# Reshaping a minibinder for a glycosyl transferase

The target is a group 1 glycosyl transferase from Oscillatoriophycideae.

Target sequence: MSRIDPKKGLNFLIEATEKLLKKGIKFHLVLAGSNPQDPVYEEKIKQQINDSSLAKYTTITGFVQGDLKIGLLQDADMFILPSYYENFGIAVAEAMATGTPVIISEGVYIWPDVKNYDAGWVTTLDVDALTQAIETAILSPEIREERGKKAYQLVKDKYSWSAIAQQVIEAYHNLNN

Starting binder: QSPAARRAYEVRAALKALLGIPPDEDDPDDDYIVLHPNLPKLGNTAFSRWMRKNYPEAFEAAQ

Computed backbone of the complex, before any changes:
Amino acid sequence: MSRIDPKKGLNFLIEATEKLLKKGIKFHLVLAGSNPQDPVYEEKIKQQINDSSLAKYTTITGFVQGDLKIGLLQDADMFILPSYYENFGIAVAEAMATGTPVIISEGVYIWPDVKNYDAGWVTTLDVDALTQAIETAILSPEIREERGKKAYQLVKDKYSWSAIAQQVIEAYHNLNN
Amino acid sequence: QSPAARRAYEVRAALKALLGIPPDEDDPDDDYIVLHPNLPKLGNTAFSRWMRKNYPEAFEAAQ
């Protein structure tokens, strides 16, 4: 489940994908989530999309969870999170667990792991950088597939129960030394 | 459950435990954005069936 919130950088995504449409690049954008605590901002985003060239290429589903969320992530060609700040990025890890490559900003805590594993694309928070990353991902299906496999490997190596348990063990050793 | 779904559920549970987030509580960093350059290629997941049922017009634009 995702929350439509100003910290998620949706303005960068909307502008980036509008630029791609102007270049004649085809795609469909699925925005899943809602923000009942800030309905004014949610409506602003919906209106911005409906008033743009994105309107017929975007589906805004509202809140999805459980098997719907996992299917959304699994069916996607890429998962995009251009946030100003994410404490960890659990949804990014969930997407990677389904074999879906990711496009994230340096505001997402796990971005060094994504970069080091080549599990997707890591960008600065600006429209041109995000546009370039999305364009490359759309136009390079073999790279997307390869990076999706590497995203799954990252999850196995670092975000599995056994990997998490090992990180805790290492932390105890460092504190006792 | 598919193998992909099992992995995603396990990853979510493991990370919530690491971060001290209760198992039944929403993750404060829950996120949502996916991009699909060709909707007609959607697989046979609960989501793909739900999309075809609820948003058939999205598939018209992709064709």

Every structure and every effect on binding here is computed from a model's assessment of the interface, not measured.

## 1. Val11 and Leu35

Problem: Binder Val11, in the first helix, rests against target Ala93, Ala97 and Val155, while binder Leu35, in the strand, grazes target Leu29 and Met78. What does p.Val11Glu + p.Leu35Asp do?

Solution: The design ranks worse, so the starting binder remains the current lead. No reliable pose emerges. Charges probably suit these greasy surroundings poorly, though either swap could be responsible.

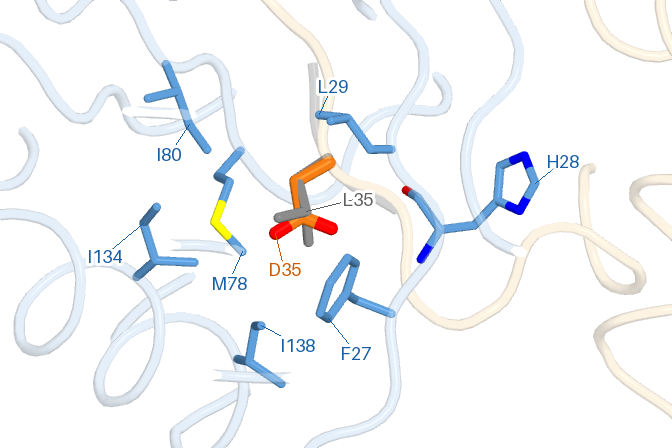
The p.Leu35Asp swap, old side chain gray and new orange, with target residues including Leu29, Met78 and Ile80 in blue. Only one of the repeated predictions is pictured each time, with dashes for its possible hydrogen bonds; the discussion ignores those that don't recur across predictions.

## 2. Asp31 and Thr45

Problem: In the binder's loops, Asp31 skims target Met1, Ser2 and Lys8, and Thr45 hydrogen-bonds to target Asp75. How does p.Asp31Arg + p.Thr45Ile fare?

Solution: The pair is expected to hurt, and the binder's placement becomes uncertain. Isoleucine cannot supply threonine's hydroxyl, and arginine may repel target Lys8.

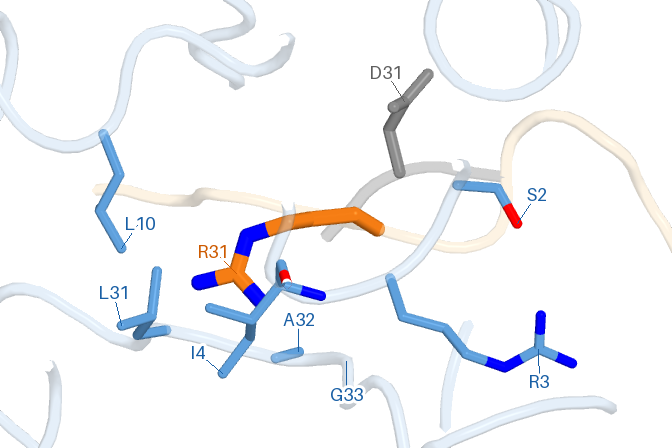
The p.Asp31Arg swap near target Arg3, Ile4 and Leu10.

## 3. His36 and Leu39

Problem: The binder's strand residue His36 brushes target His28 and Asp77, and its loop residue Leu39 leans on target His28. What follows from p.His36Lys + p.Leu39Thr?

Solution: The modelled interaction gets weaker. Losing leucine's nonpolar bulk may matter, but there is no dependable pose to check.

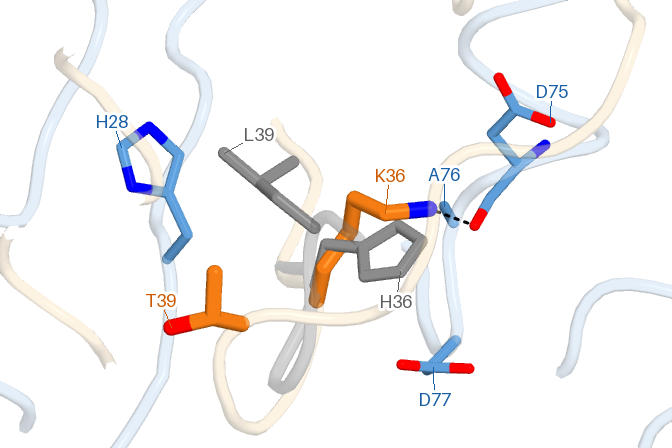
Swaps p.His36Lys + p.Leu39Thr beside target His28, Asp75 and Asp77.

## 4. Leu35

Problem: Binder Leu35 sits loosely by target His28, Leu29, Ala76 and Met78. Does moving its branch point with p.Leu35Ile matter?

Solution: The design ranks about the same and is not kept. Isoleucine makes the same faint contacts, suggesting a fit too loose to distinguish the isomers.

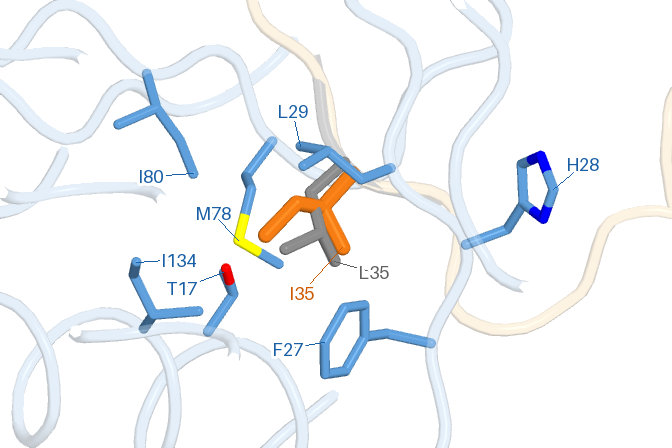
The p.Leu35Ile swap near target His28, Leu29 and Met78.

## 5. Trp50

Problem: Binder Trp50, in the second helix, covers target Thr61, Val64 and Leu68. What happens with p.Trp50Tyr?

Solution: The ranking holds steady, and the current lead stays. Tyrosine loses target Val64 but retains the other contacts, while binder Phe47 gains target Val30. A smaller aromatic ring seems sufficient.

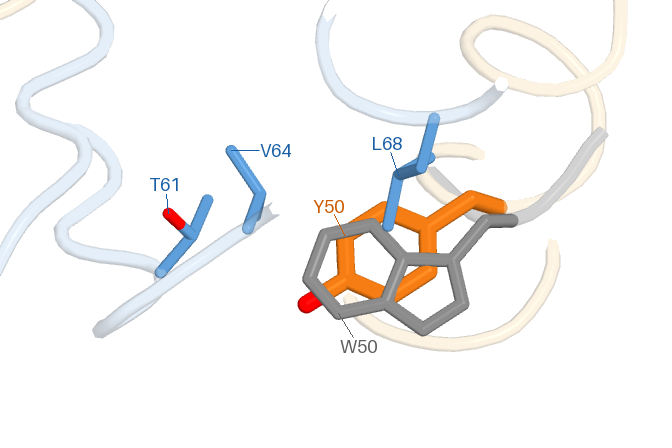
The p.Trp50Tyr swap against target Thr61, Val64 and Leu68.

## 6. Val11 and Tyr55

Problem: Binder Val11 meets target Ala93, Ala97 and Val155, and the binder's loop residue Tyr55 lies on target Thr59 and Thr61. What about p.Val11Ile + p.Tyr55Ala?

Solution: The modelled interaction is much the same, so neither swap is kept. Isoleucine also reaches target Tyr159 and Ser160, while alanine largely leaves the threonines. Gain and loss may cancel.

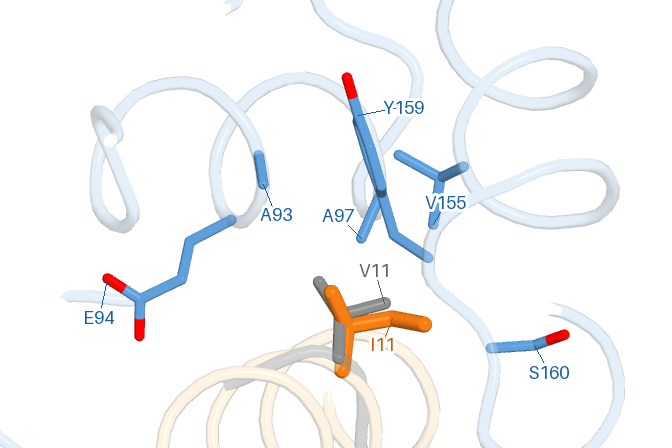
The p.Val11Ile swap among target Ala93, Val155 and Tyr159.

## 7. Arg7 and Leu15

Problem: On the binder's first helix, Arg7 touches target Tyr152 and hydrogen-bonds to the target's Ala97 backbone. Binder Leu15 meets target Phe88, Ile90 and Tyr159. How does p.Arg7Gln + p.Leu15Ala compare?

Solution: It ranks roughly level, leaving the current lead in place. Glutamine keeps the bond and adds contact with target Val155, possibly offsetting alanine's loss of target Tyr159.

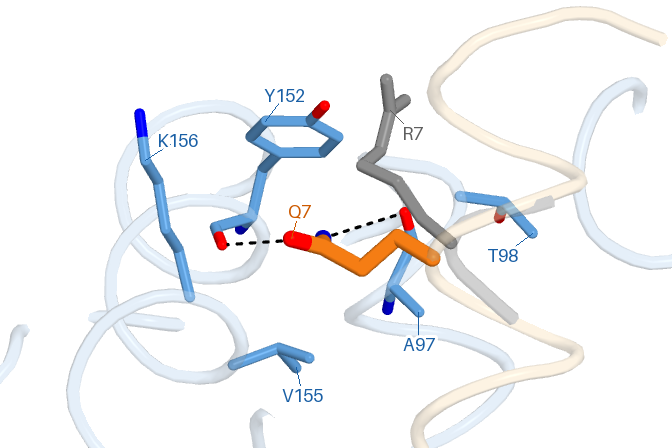
The p.Arg7Gln swap beside target Ala97, Tyr152 and Val155.

## 8. Phe47

Problem: Binder Phe47, in the second helix, lies across target Leu68, Gly71 and Leu72. What does p.Phe47Ile change?

Solution: This swap is expected to hurt, and it yields no trustworthy pose. A flat ring probably covers the helix surface around glycine better than a short, branched chain.

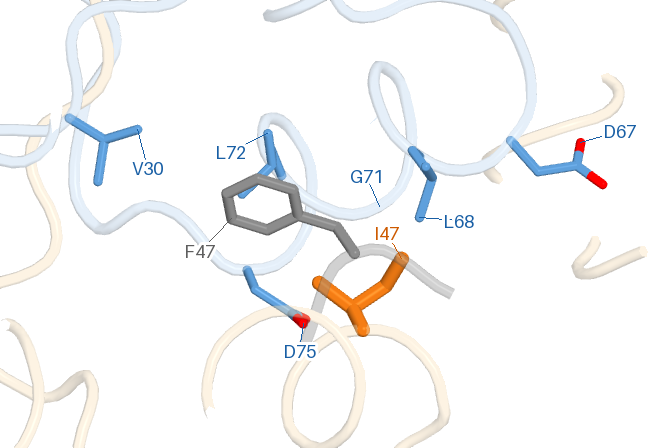
The p.Phe47Ile swap against target Leu68, Gly71 and Leu72.

## 9. Asp26

Problem: The binder's loop residue Asp26 has no consistent partner on the target. Does p.Asp26Ala make a difference?

Solution: The ranking is essentially unchanged, and the swap is dropped. Alanine finds no partner either. Binder Tyr32 gains a backbone hydrogen bond with target Ala32, without evident benefit.

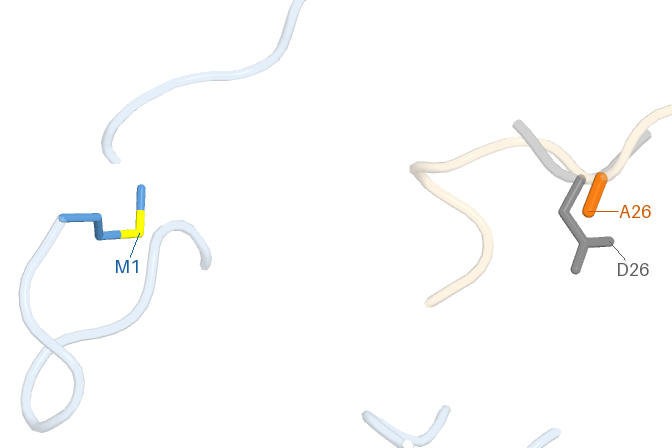
The p.Asp26Ala swap with target Met1.

## 10. Asp27

Problem: Binder Asp27, in the same loop, touches target Ile90. Where does p.Asp27Tyr land?

Solution: It lands about even with the current lead, which stays. Tyrosine still meets target Ile90, so its ring apparently adds little.

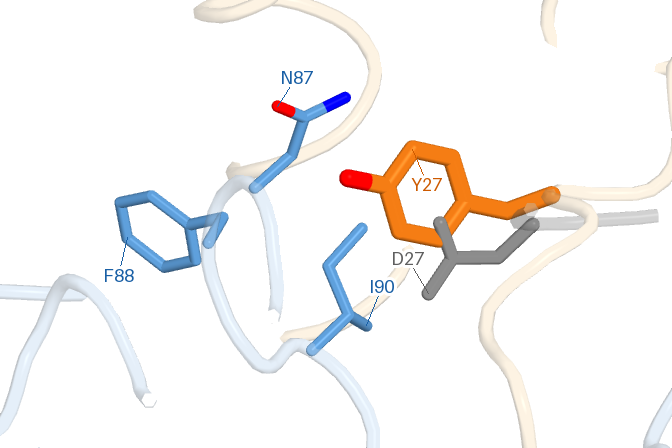
The p.Asp27Tyr swap near target Asn87, Phe88 and Ile90.

## 11. Arg7 and Asp31

Problem: Binder Arg7 engages target Ala97 and Tyr152, while binder Asp31 hardly reaches target Met1, Ser2 and Lys8. What comes of p.Arg7Leu + p.Asp31Leu?

Solution: The design ranks far better and becomes the current lead. Binder Leu7 gives up a hydrogen bond but nestles against target Ala97, Tyr152 and Val155. Binder Leu31 settles on target Lys8 and Leu10, and the adjoining binder strand pairs with the target's backbone. Replacing charges with nonpolar surface plausibly suits both sites, though neither swap can take the credit alone.

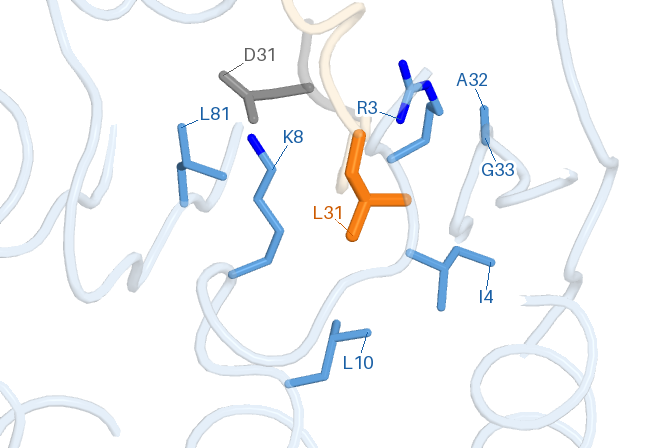
The p.Asp31Leu swap among target Arg3, Lys8 and Leu10.

## 12. Tyr32 and Met51

Problem: The binder's strand residue Tyr32 hydrogen-bonds to target Lys69 and Glu94 and presses against target Leu73 and Phe79. Binder Met51, in the second helix, touches target Thr59. How does p.Tyr32Glu + p.Met51Asn fare?

Solution: The modelled interaction gets far weaker, with no reliable pose. Losing the ring and placing an acid near target Glu94 is a likely cause, although asparagine may contribute.

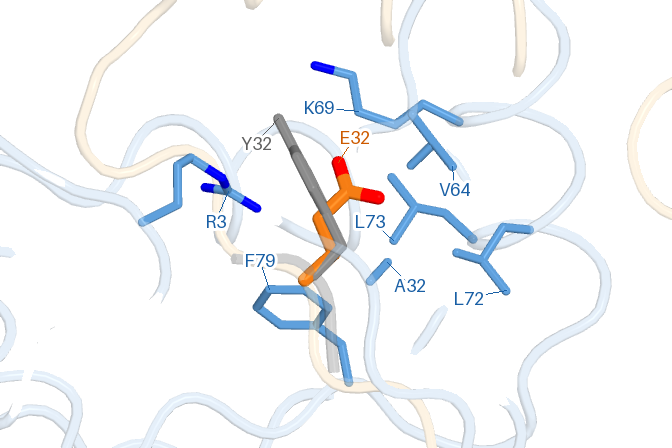
The p.Tyr32Glu swap near target Lys69, Leu73 and Phe79.

## 13. Asp27 and Ser48

Problem: Binder Asp27 now only grazes target Ile90, and binder Ser48, in the second helix, skims target Asp75. What does p.Asp27Phe + p.Ser48Gln do?

Solution: It ranks worse. Phenylalanine lies loosely by target Met1 and Ser2, and glutamine remains marginal at target Asp75. These faint contacts do not explain the drop.

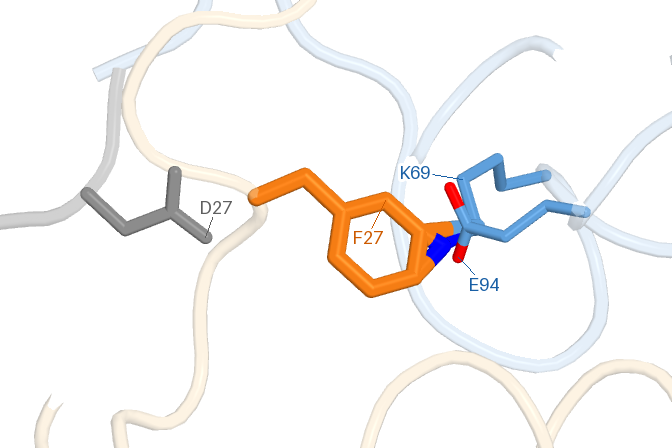
The p.Asp27Phe swap with target Lys69 and Glu94, the old binder overlaid on the new pose.

## 14. Glu10 and Ile33

Problem: The binder's helical Glu10 hydrogen-bonds to the backbone of target Trp161. Its strand residue Ile33 tucks against target Leu13, Leu31 and Ile80. What follows from p.Glu10Tyr + p.Ile33Ser?

Solution: Together they are expected to hurt. Tyrosine loses the hydrogen bond, while serine keeps backbone pairing with target Ile80 but sheds the nonpolar contacts. Either loss could account for the result.

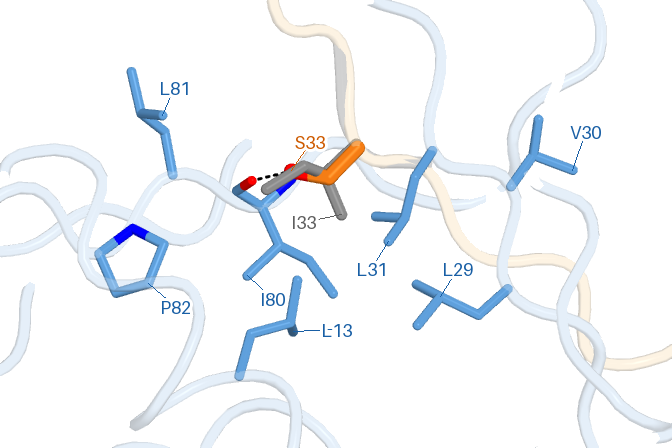
The p.Ile33Ser swap among target Leu13, Leu31 and Ile80.

## 15. Leu35 again

Problem: Binder Leu35 now fits among target Phe27, Leu29, Met78, Ile80 and Ile138. How does p.Leu35Ile compare in this setting?

Solution: The design ranks worse. Isoleucine keeps the same neighbors, so local contacts offer no clear explanation, though binder Tyr32 loses its bond to target Lys69. A snugger site may be more sensitive to branching than the loose one in design 4.

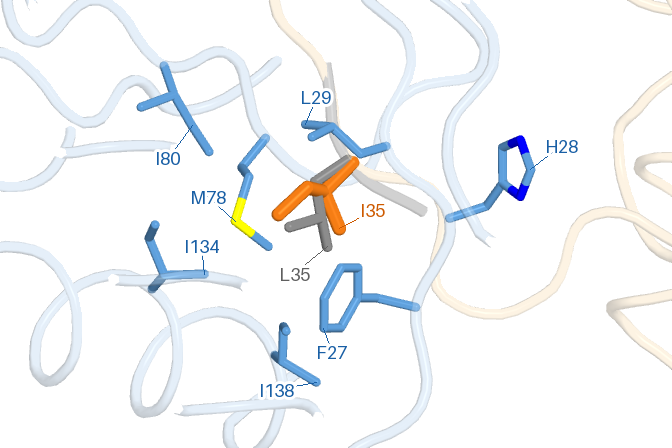
The p.Leu35Ile swap among target Phe27, Met78 and Ile138.

## 16. Asp30 and Leu31

Problem: In the binder's loop, Asp30 brushes target Ala32 and Ala91, and Leu31 rests on target Lys8 and Leu10. What about p.Asp30Leu + p.Leu31Phe?

Solution: This design ranks far worse. The new leucine makes little contact, phenylalanine trades target Lys8 for Ala32 and Gly33, and binder Tyr32 loses packing against target Leu73 and Glu94. The added bulk may unsettle the strand's entrance.

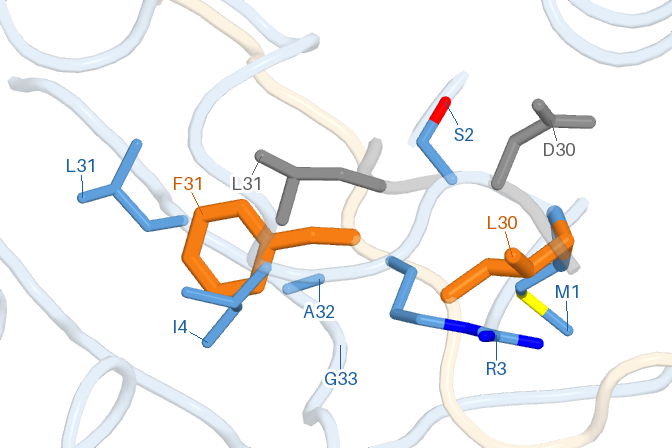
Swaps p.Asp30Leu + p.Leu31Phe near target Arg3, Ala32 and Gly33.

## 17. Pro37

Problem: Binder Pro37, just past the strand, contacts target Asp77 and Ile138. What does p.Pro37Val change?

Solution: The modelled interaction gets stronger, making this the current lead. Valine keeps both contacts and adds a hydrogen bond from its backbone to target Asp77. Proline lacks a backbone NH, so supplying one probably explains the gain.

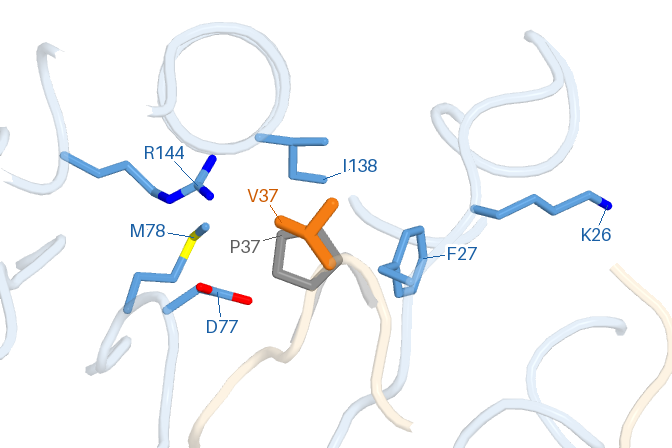
The p.Pro37Val swap beside target Asp77 and Ile138.

## 18. Arg12 and Leu31

Problem: Binder Arg12, in the first helix, touches target Ile90 and forms a salt bridge with target Glu94, close to the target's positive Lys69. Binder Leu31 meets target Arg3, Lys8 and Leu10. How does p.Arg12Met + p.Leu31Val fare?

Solution: It ranks worse. Methionine touches target Glu94 without the salt bridge, and the shorter valine retains only target Lys8. These losses seem to outweigh any relief from charge repulsion.

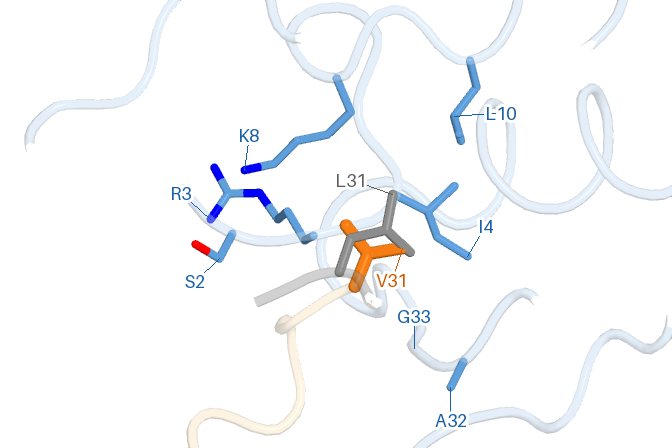
The p.Leu31Val swap near target Arg3, Lys8 and Leu10.

## What this target wants

The best overall is design 17, which carries p.Arg7Leu + p.Asp31Leu + p.Pro37Val and ranks far better than the start.

Final binder: QSPAARLAYEVRAALKALLGIPPDEDDPDDLYIVLHVNLPKLGNTAFSRWMRKNYPEAFEAAQ

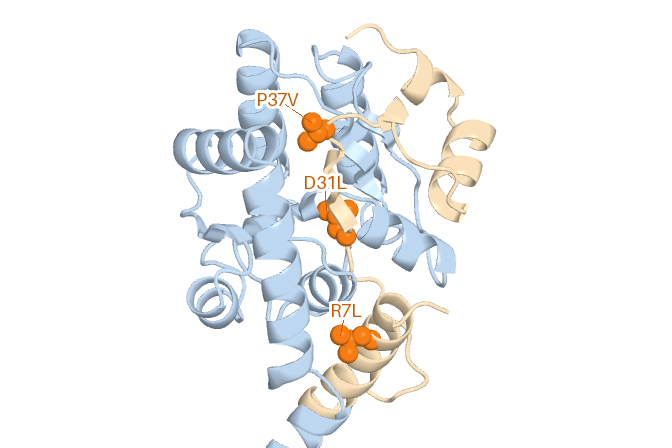
The final complex, target pale blue and binder pale orange, with side chains that differ from the start as orange spheres.

The predictions favor a binder strand, residues 32 to 36, that pairs with the target's backbone and fills the nonpolar spaces alongside it. On the binder, that suggests tyrosine at 32 for packing and hydrogen bonds, a hydrophobic side chain at 33, leucine over isoleucine at 35, and a backbone NH at 37 facing target Asp77.

Leucines at binder positions 7 and 31 are favored as a pair. Designs with phenylalanine or valine at 31 rank lower, although each carries a second swap. The binder's helices appear best served by a nonpolar residue at 11, arginine at 12 opposite target Glu94, and aromatic rings at 47 and 50.

The predictions argue against isoleucine at binder position 47. More tentatively, because the swaps come in pairs, they also disfavor acids at binder positions 11, 32 and 35, serine at 33, and extra bulk at 30 and 31.